User: The target is an mRNA interferase from Campylobacterales.

Target sequence: MKQGEIWYIDFNPTIGKEINKIRPAVIIDDDYLASCHMRFVMPLTTWQDKFADLPWIKQINPNRLNGLKNISGINVQQARYISTQRFVNQVGTIDIDSLNDIHAILIKLINPNLKII

Starting minibinder: QRVNLTKEERRYLLIYIVYYVFKGMEDELDEDLKKLYKKIKKIYKENREEIKEVLKKYGLELID

Predicted starting complex, target first:
């Protein structure tokens, strides 16, 4: 399990309106600074055109490296630490530019004191 | 426009992210994550200026 990899993850059981199925998610934390049993991930969902103007989701298109079947959205707002016991199987790996983009979105969401220059 | 970050710069960005995530949930961390948070907090505080410079490369600025 390495940064940028997409895995199917079992999110069951969940609380509230959180994702409650086996879903793909991307690993976003640094491998050197990762905990031994937890990884920081962002779940993916099927892309909808209404997402285009939302600040908390990034569109990602299927390609050979990421292994996705459909145009997807990386849901930055639902980033979470999750047990490695929930990881099912690897799907692929995202590109470095997409990884940088989702990190930037996350920073903006978690620190309202940042401003865009 | 994308910024090309080195491996070290990407690590600083993630230190910033993880610090703020754990800061908001410190009372909910298990013992393993508390140890990680202590390590991250120390690195963040010791490298705040470098982290600011990485954020600037990404077009962001910390407001003190």
């Amino acid at each position: 399990m390495k940064q940028g990899e997409i895995w199917y993850i079992d999110f069951n059981p969940t609380i509230g309106k959180e994702i409650n199925k086996i879903r793909p998610a991307v690993i976003i934390d640094d491998d050197y600074l990762a905990s031994c049993h937890m990884r920081f991930v962002m779940p993916l969902t099927t892309w909808q055109d209404k997402f285009a103007d939302l600040p908390w989701i990034k569109q990602i298109n299927p390609n050979r490296l990421n292994g996705l079947k459909n145009i997807s959205g990386i849901n930055v707002q639902q980033a979470r630490y999750i047990s490695t016991q929930r990881f099912v199987n690897q799907v692929g790996t995202i590109d470095i530019d997409s990884l940088n983009d989702i990190h930037a979105i996350l920073i903006k969401l978690i620190n309202p004191n940042l401003k865009i220059i | 426009q994308r910024v090309n970050l080195t491996k070290e710069e990407r690590r600083y960005l993630l230190i910033y992210i993880v610090y703020y995530v754990f800061k908001g949930m410190e009372d909910e961390l298990d013992e393993d994550l508390k140890k990680l948070y202590k390590k991250i907090k120390k690195i963040y505080k010791e490298n705040r200026e470098e982290i600011k410079e990485v954020l600037k490369k990404y077009g962001l600025e910390l407001i003190d």

All structures and outcomes here are computed predictions, with nothing measured in a lab. What does the binder edit Y16G do?

Model: Predicted affinity decreases, so the start remains the parent sequence. Neither version is placed reliably on the target, so contacts cannot explain this. Glycine removes the side chain and may loosen helix 1.

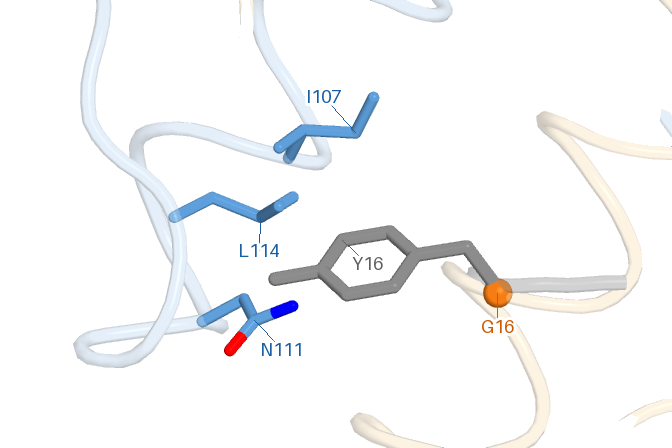
Y16G, with the old side chain gray, the new residue orange, and target I107, N111 and L114 blue. The close-ups each come from a single predicted structure, whose polar contacts are dashed; a bond that most other predictions lack is treated as absent in the text.

User: What about I43L with L60Y?

Model: This pair comes out far ahead in the prediction and becomes the parent sequence. The binder now has a defined position: L43 in helix 2 meets target Y32, and Y60 on the strand lies against target I107, L114 and I116. A broad ring plausibly suits that hydrophobic patch, though the trial does not separate the edits.

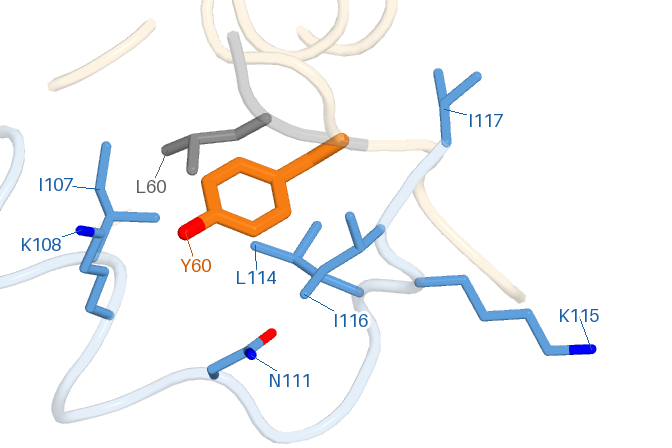
L60Y beside target I107, L114 and I116.

User: And K39I, L55V and E61W?

Model: They underperform badly in silico and are dropped. In the parent sequence, K39 hydrogen-bonds to the backbone of target Y32, L55 touches target I107, and E61 pairs backbone to backbone with target K115. The variant has no dependable placement, leaving the responsible edit unclear.

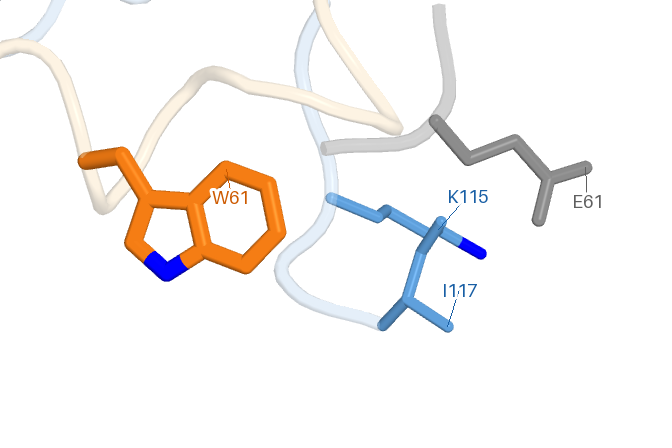
E61W laid onto the parent sequence's pose, near target K115 and I117.

User: How do I15V, Y60D and I63N fare?

Model: Predicted affinity decreases sharply, and the parent sequence stays. I15 normally touches target L33, Y60 covers the hydrophobic patch, and I63 lies along target N113 to K115. Smaller or more polar replacements probably bury these surfaces poorly, and no clear binding mode remains.

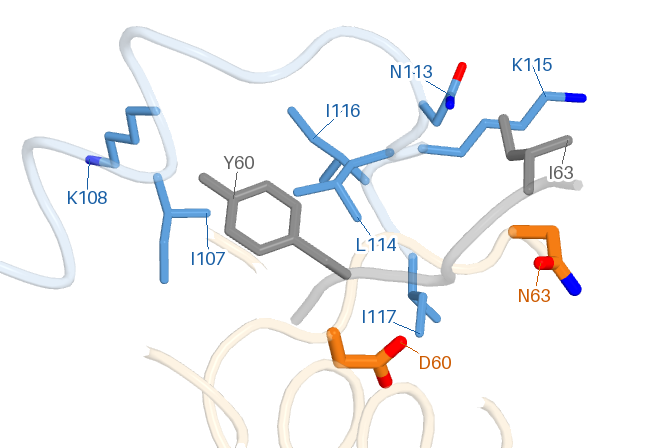
Y60D and I63N laid onto the parent sequence's pose, near target I107 and N113 to I117.

User: What happens with R2K, R10Q and E53K?

Model: The set falls far behind in the prediction. Loop residue R2 forms salt bridges with target D97 and D101, whereas K2 only grazes D97. R10Q trades contact with target I96 for a hydrogen bond to target N100, and position 53 makes no lasting contact either way. Losing the salt bridges may matter, but contacts shift along both helices too.

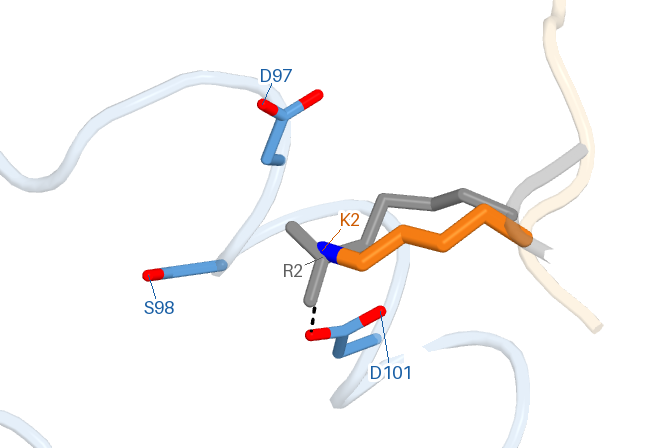
R2K near target D97, S98 and D101.

User: What about L14Y with L36Y?

Model: Predicted affinity decreases greatly. L14 in helix 1 fits against target D29, D30 and L33, and L36 in helix 2 against target L33 to S35 and Y81. The variant's placement is uncertain, perhaps because tyrosine is too bulky for one or both sites.

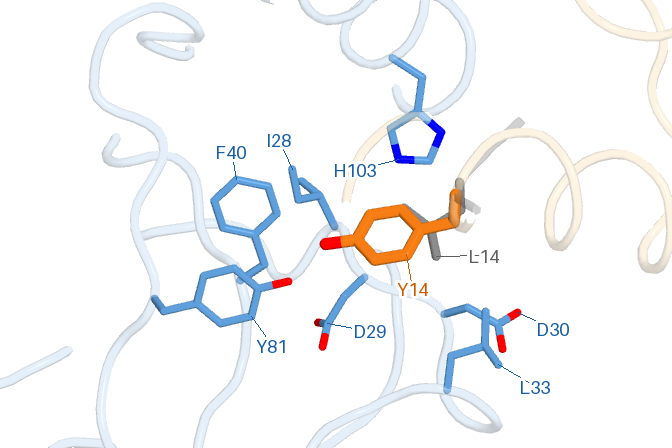
L14Y among target D29, D30, L33 and H103.

User: And Y20L with K39Y?

Model: The pair underperforms by a wide margin in silico, with no trustworthy arrangement on the target. Y20 only skims target I110 and N113, while K39 both hydrogen-bonds to and rests against target Y32. Losing the lysine could contribute, but neither edit is isolated.

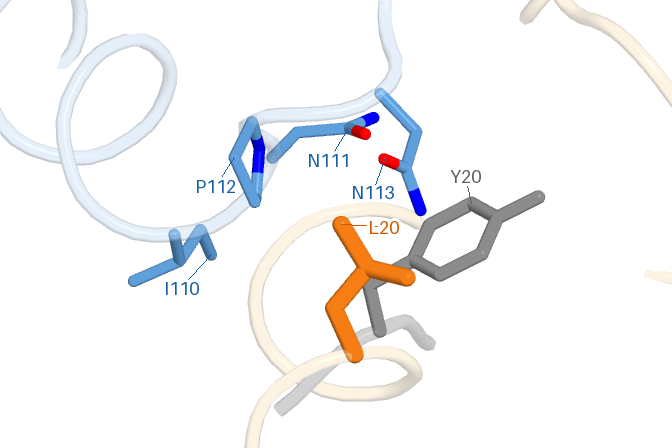
Y20L near target I110 to N113.

User: What do R11V and Y60E do?

Model: They come out far behind in the prediction, without a settled position. Valine cannot replace the salt bridge from R11 to target D30, and glutamate brings charge to where Y60 covers target I107, L114 and I116. Both acidic replacements of Y60 fare poorly, though each comes with other edits.

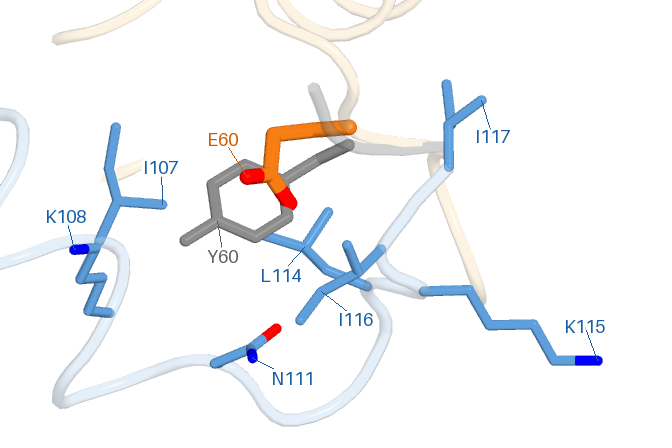
Y60E laid onto the parent sequence's pose, near target I107, L114 and I116.

User: How about R11K, V18I and L36I?

Model: Predicted affinity decreases, so none is kept. I18 reaches target F40 and Y81 more fully than valine does. However, K11 lacks the salt bridge to target D30, and I36 loses target L33 and A34. These losses may outweigh the gain, suggesting that shape matters even when charge or size is conserved.

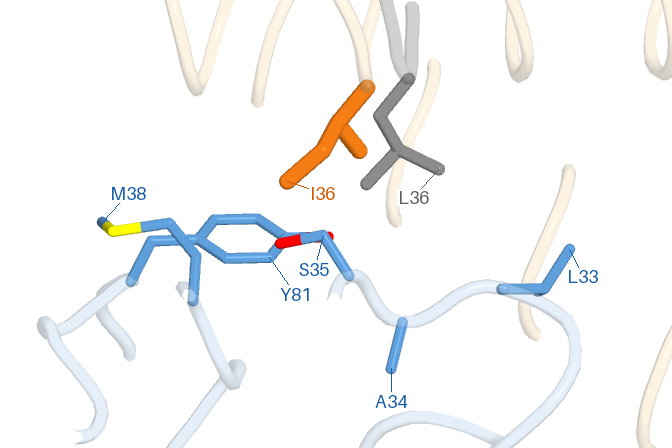
L36I beside target L33, A34, S35 and Y81.

User: What if R2K is paired with K39I?

Model: That variant underperforms in silico. K2 keeps a salt bridge to target D97 but not D101, and I39 gives up the hold on target Y32. Arginine's broad charged tip probably spans the acidic pair better, and isoleucine's side chain cannot donate a hydrogen bond.

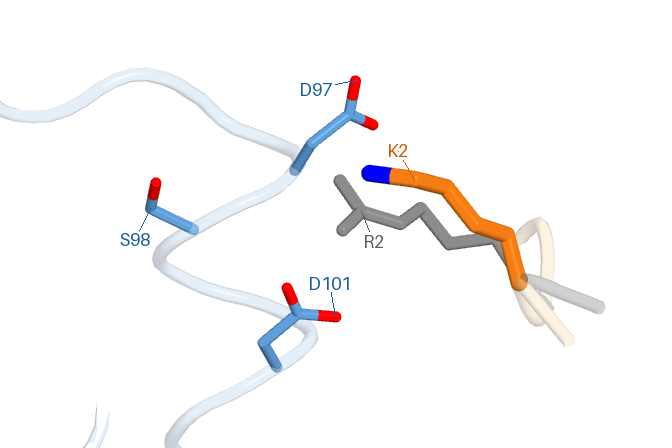
R2K beside target D97 and D101.

User: And L14F, K39H and L43Q?

Model: Predicted affinity decreases steeply, and the binder's position becomes unclear. K39 and L43 both meet target Y32 in the parent sequence, so its surroundings change considerably. As with tyrosine, a ring replacing L14 may also crowd the target loop around D30.

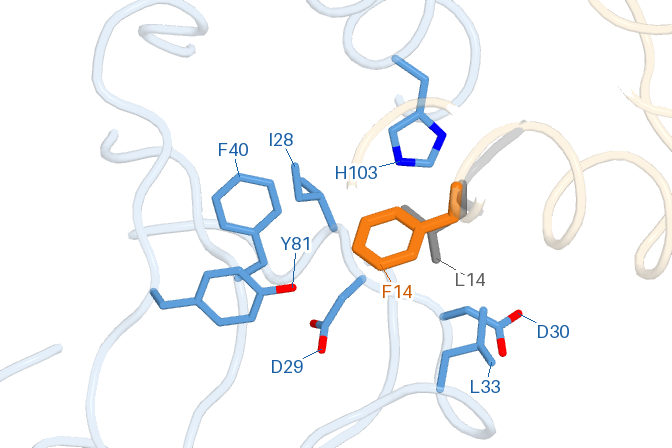
L14F among target D29, D30, L33 and F40.

User: What comes of I17Q with Y20W?

Model: This trial lands far behind in the prediction, with no reliable fit. I17 in helix 1 nestles among target H103, L106, I107 and I110, a largely nonpolar surface that probably suits glutamine poorly. The larger ring at binder position 20 may contribute as well.

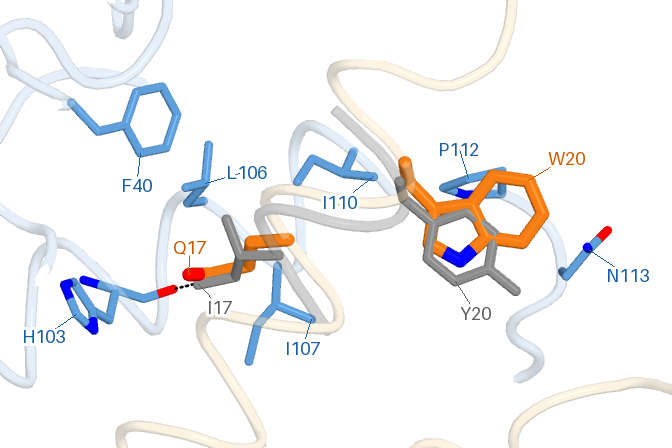
I17Q and Y20W near target H103, L106, I107, I110 and N113.

User: How do Y16F and I40V compare?

Model: Predicted affinity is about unchanged, and the parent sequence is retained. F16 keeps target I107 and L114 and adds P112, while V40 in helix 2 draws back from target L33. The hydroxyl of Y16 appears dispensable.

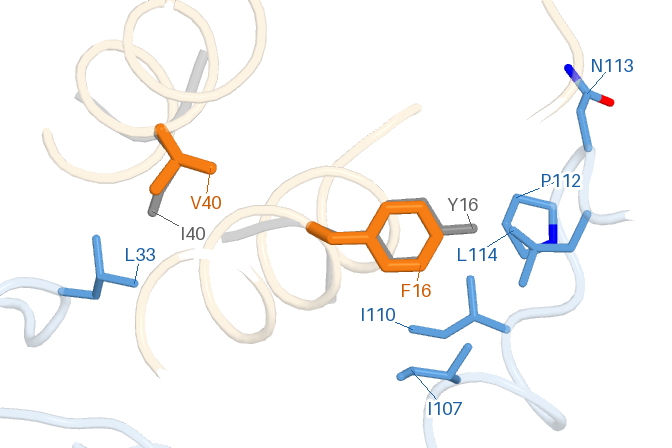
Y16F and I40V with target L33, I107, P112 and L114.

User: What about F22L alone?

Model: It outperforms the parent sequence in silico and is carried forward. Both side chains reach from helix 1 to target Y81, and binder V21 loses contact with target I110, so the contacts do not explain the gain. Leucine may simply fit the space more comfortably.

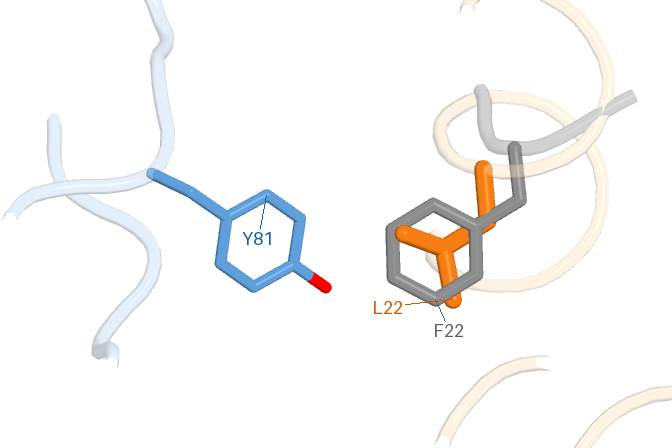
F22L beside target Y81.

User: And the binder edits L33Q, Y60L and I63V?

Model: Predicted affinity decreases by a large amount, and the set is discarded. Q33 in helix 2 keeps target M38 but loses Y81. L60 no longer reaches target I107, and V63 loses the backbone hydrogen bond to target N113. This is consistent with position 60 needing tyrosine's reach, although any of the edits may contribute.

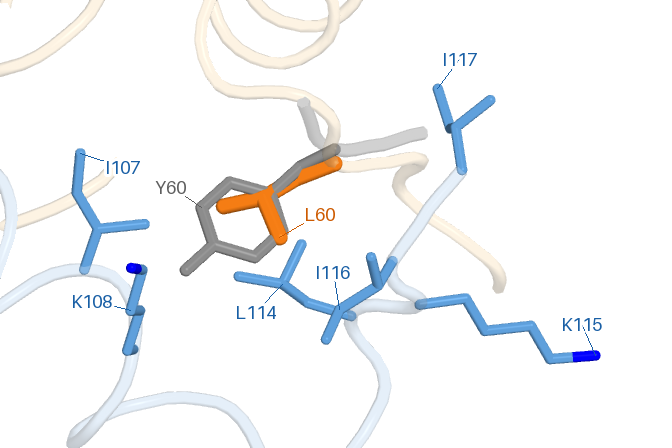
Y60L near target I107, L114 and I116.

User: What happens with Y16V and I63L?

Model: They come out roughly level in the prediction and are not adopted. V16 keeps target I107 but loses L114, while L63 picks up that residue and preserves the backbone bond to target N113. A smaller nonpolar residue at position 16 seems tolerable, possibly with compensation from L63.

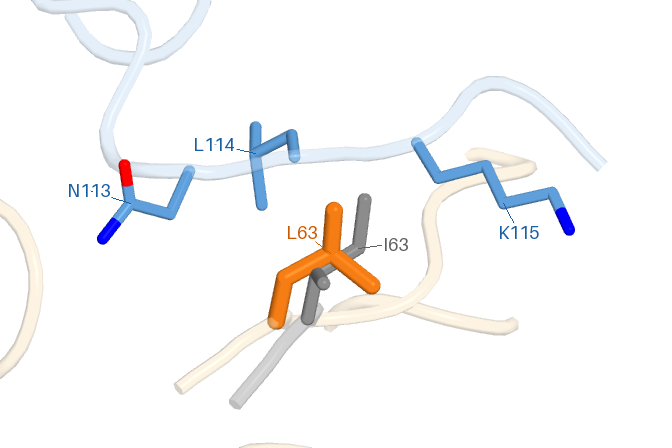
I63L along target N113, L114 and K115.

User: How about L13A, Y16F and D30N?

Model: Predicted affinity increases, making this the parent sequence. A13 retreats from target I107, while F16 keeps target I107 and L114 and adds I110 and N111. Binder loop residue 30 only brushes target M38, before and after. Elsewhere, K56 gains target I117 and I40 loses target L33. Alanine may let the ring a helical turn away settle better, but no edit earns individual credit.

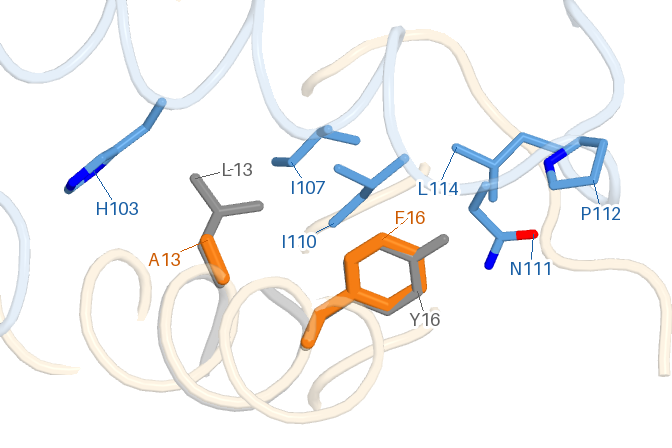
Y16F and L13A near target I107, I110, N111 and L114.

User: Which design is best overall?

Model: The one carrying L13A, Y16F, F22L, D30N, I43L and L60Y, which is far ahead of the start in the prediction and has a confidently modelled interface.

Its sequence: QRVNLTKEERRYALIFIVYYVLKGMEDELNEDLKKLYKKIKKLYKENREEIKEVLKKYGYELID

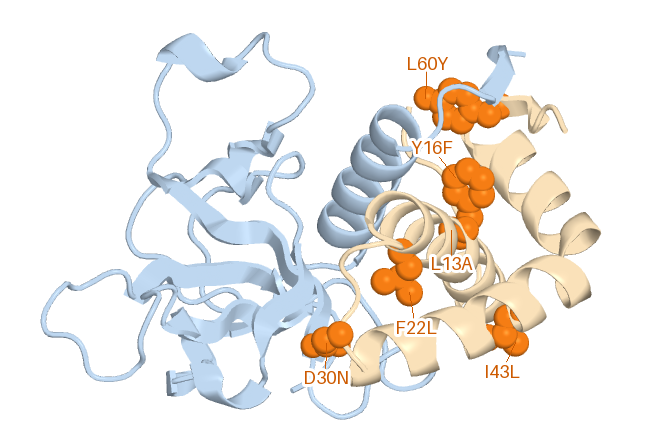
The whole final complex, with the target pale blue, the binder pale orange, and side chains that differ from the start as orange spheres.

User: What does this target want from a binder?

Model: The predictions favor nonpolar cover for the target surface around I107, I110, L114 and I116, supplied by binder Y60, I17 and a hydrophobic residue at 16. Alongside, the backbones of binder G59, E61 and I63 pair with target I117, K115 and N113, with isoleucine or leucine acceptable at 63.

They also favor leucines at binder positions 14, 22, 33, 36 and 43, facing target D29 to M38 and Y81. Polar contacts complete the interface: R2 with target D97 and D101, R11 with target D30, and K39 with the backbone of target Y32.

In the binder, the predictions argue against glycine at 16, phenylalanine at 22, aromatic rings at 14, acids at 60, polar residues at 17 or 63, lysine for R2 or R11, and replacing L36 or K39. Only Y16G and F22L are tested alone, so the other preferences are inferences from combined edits.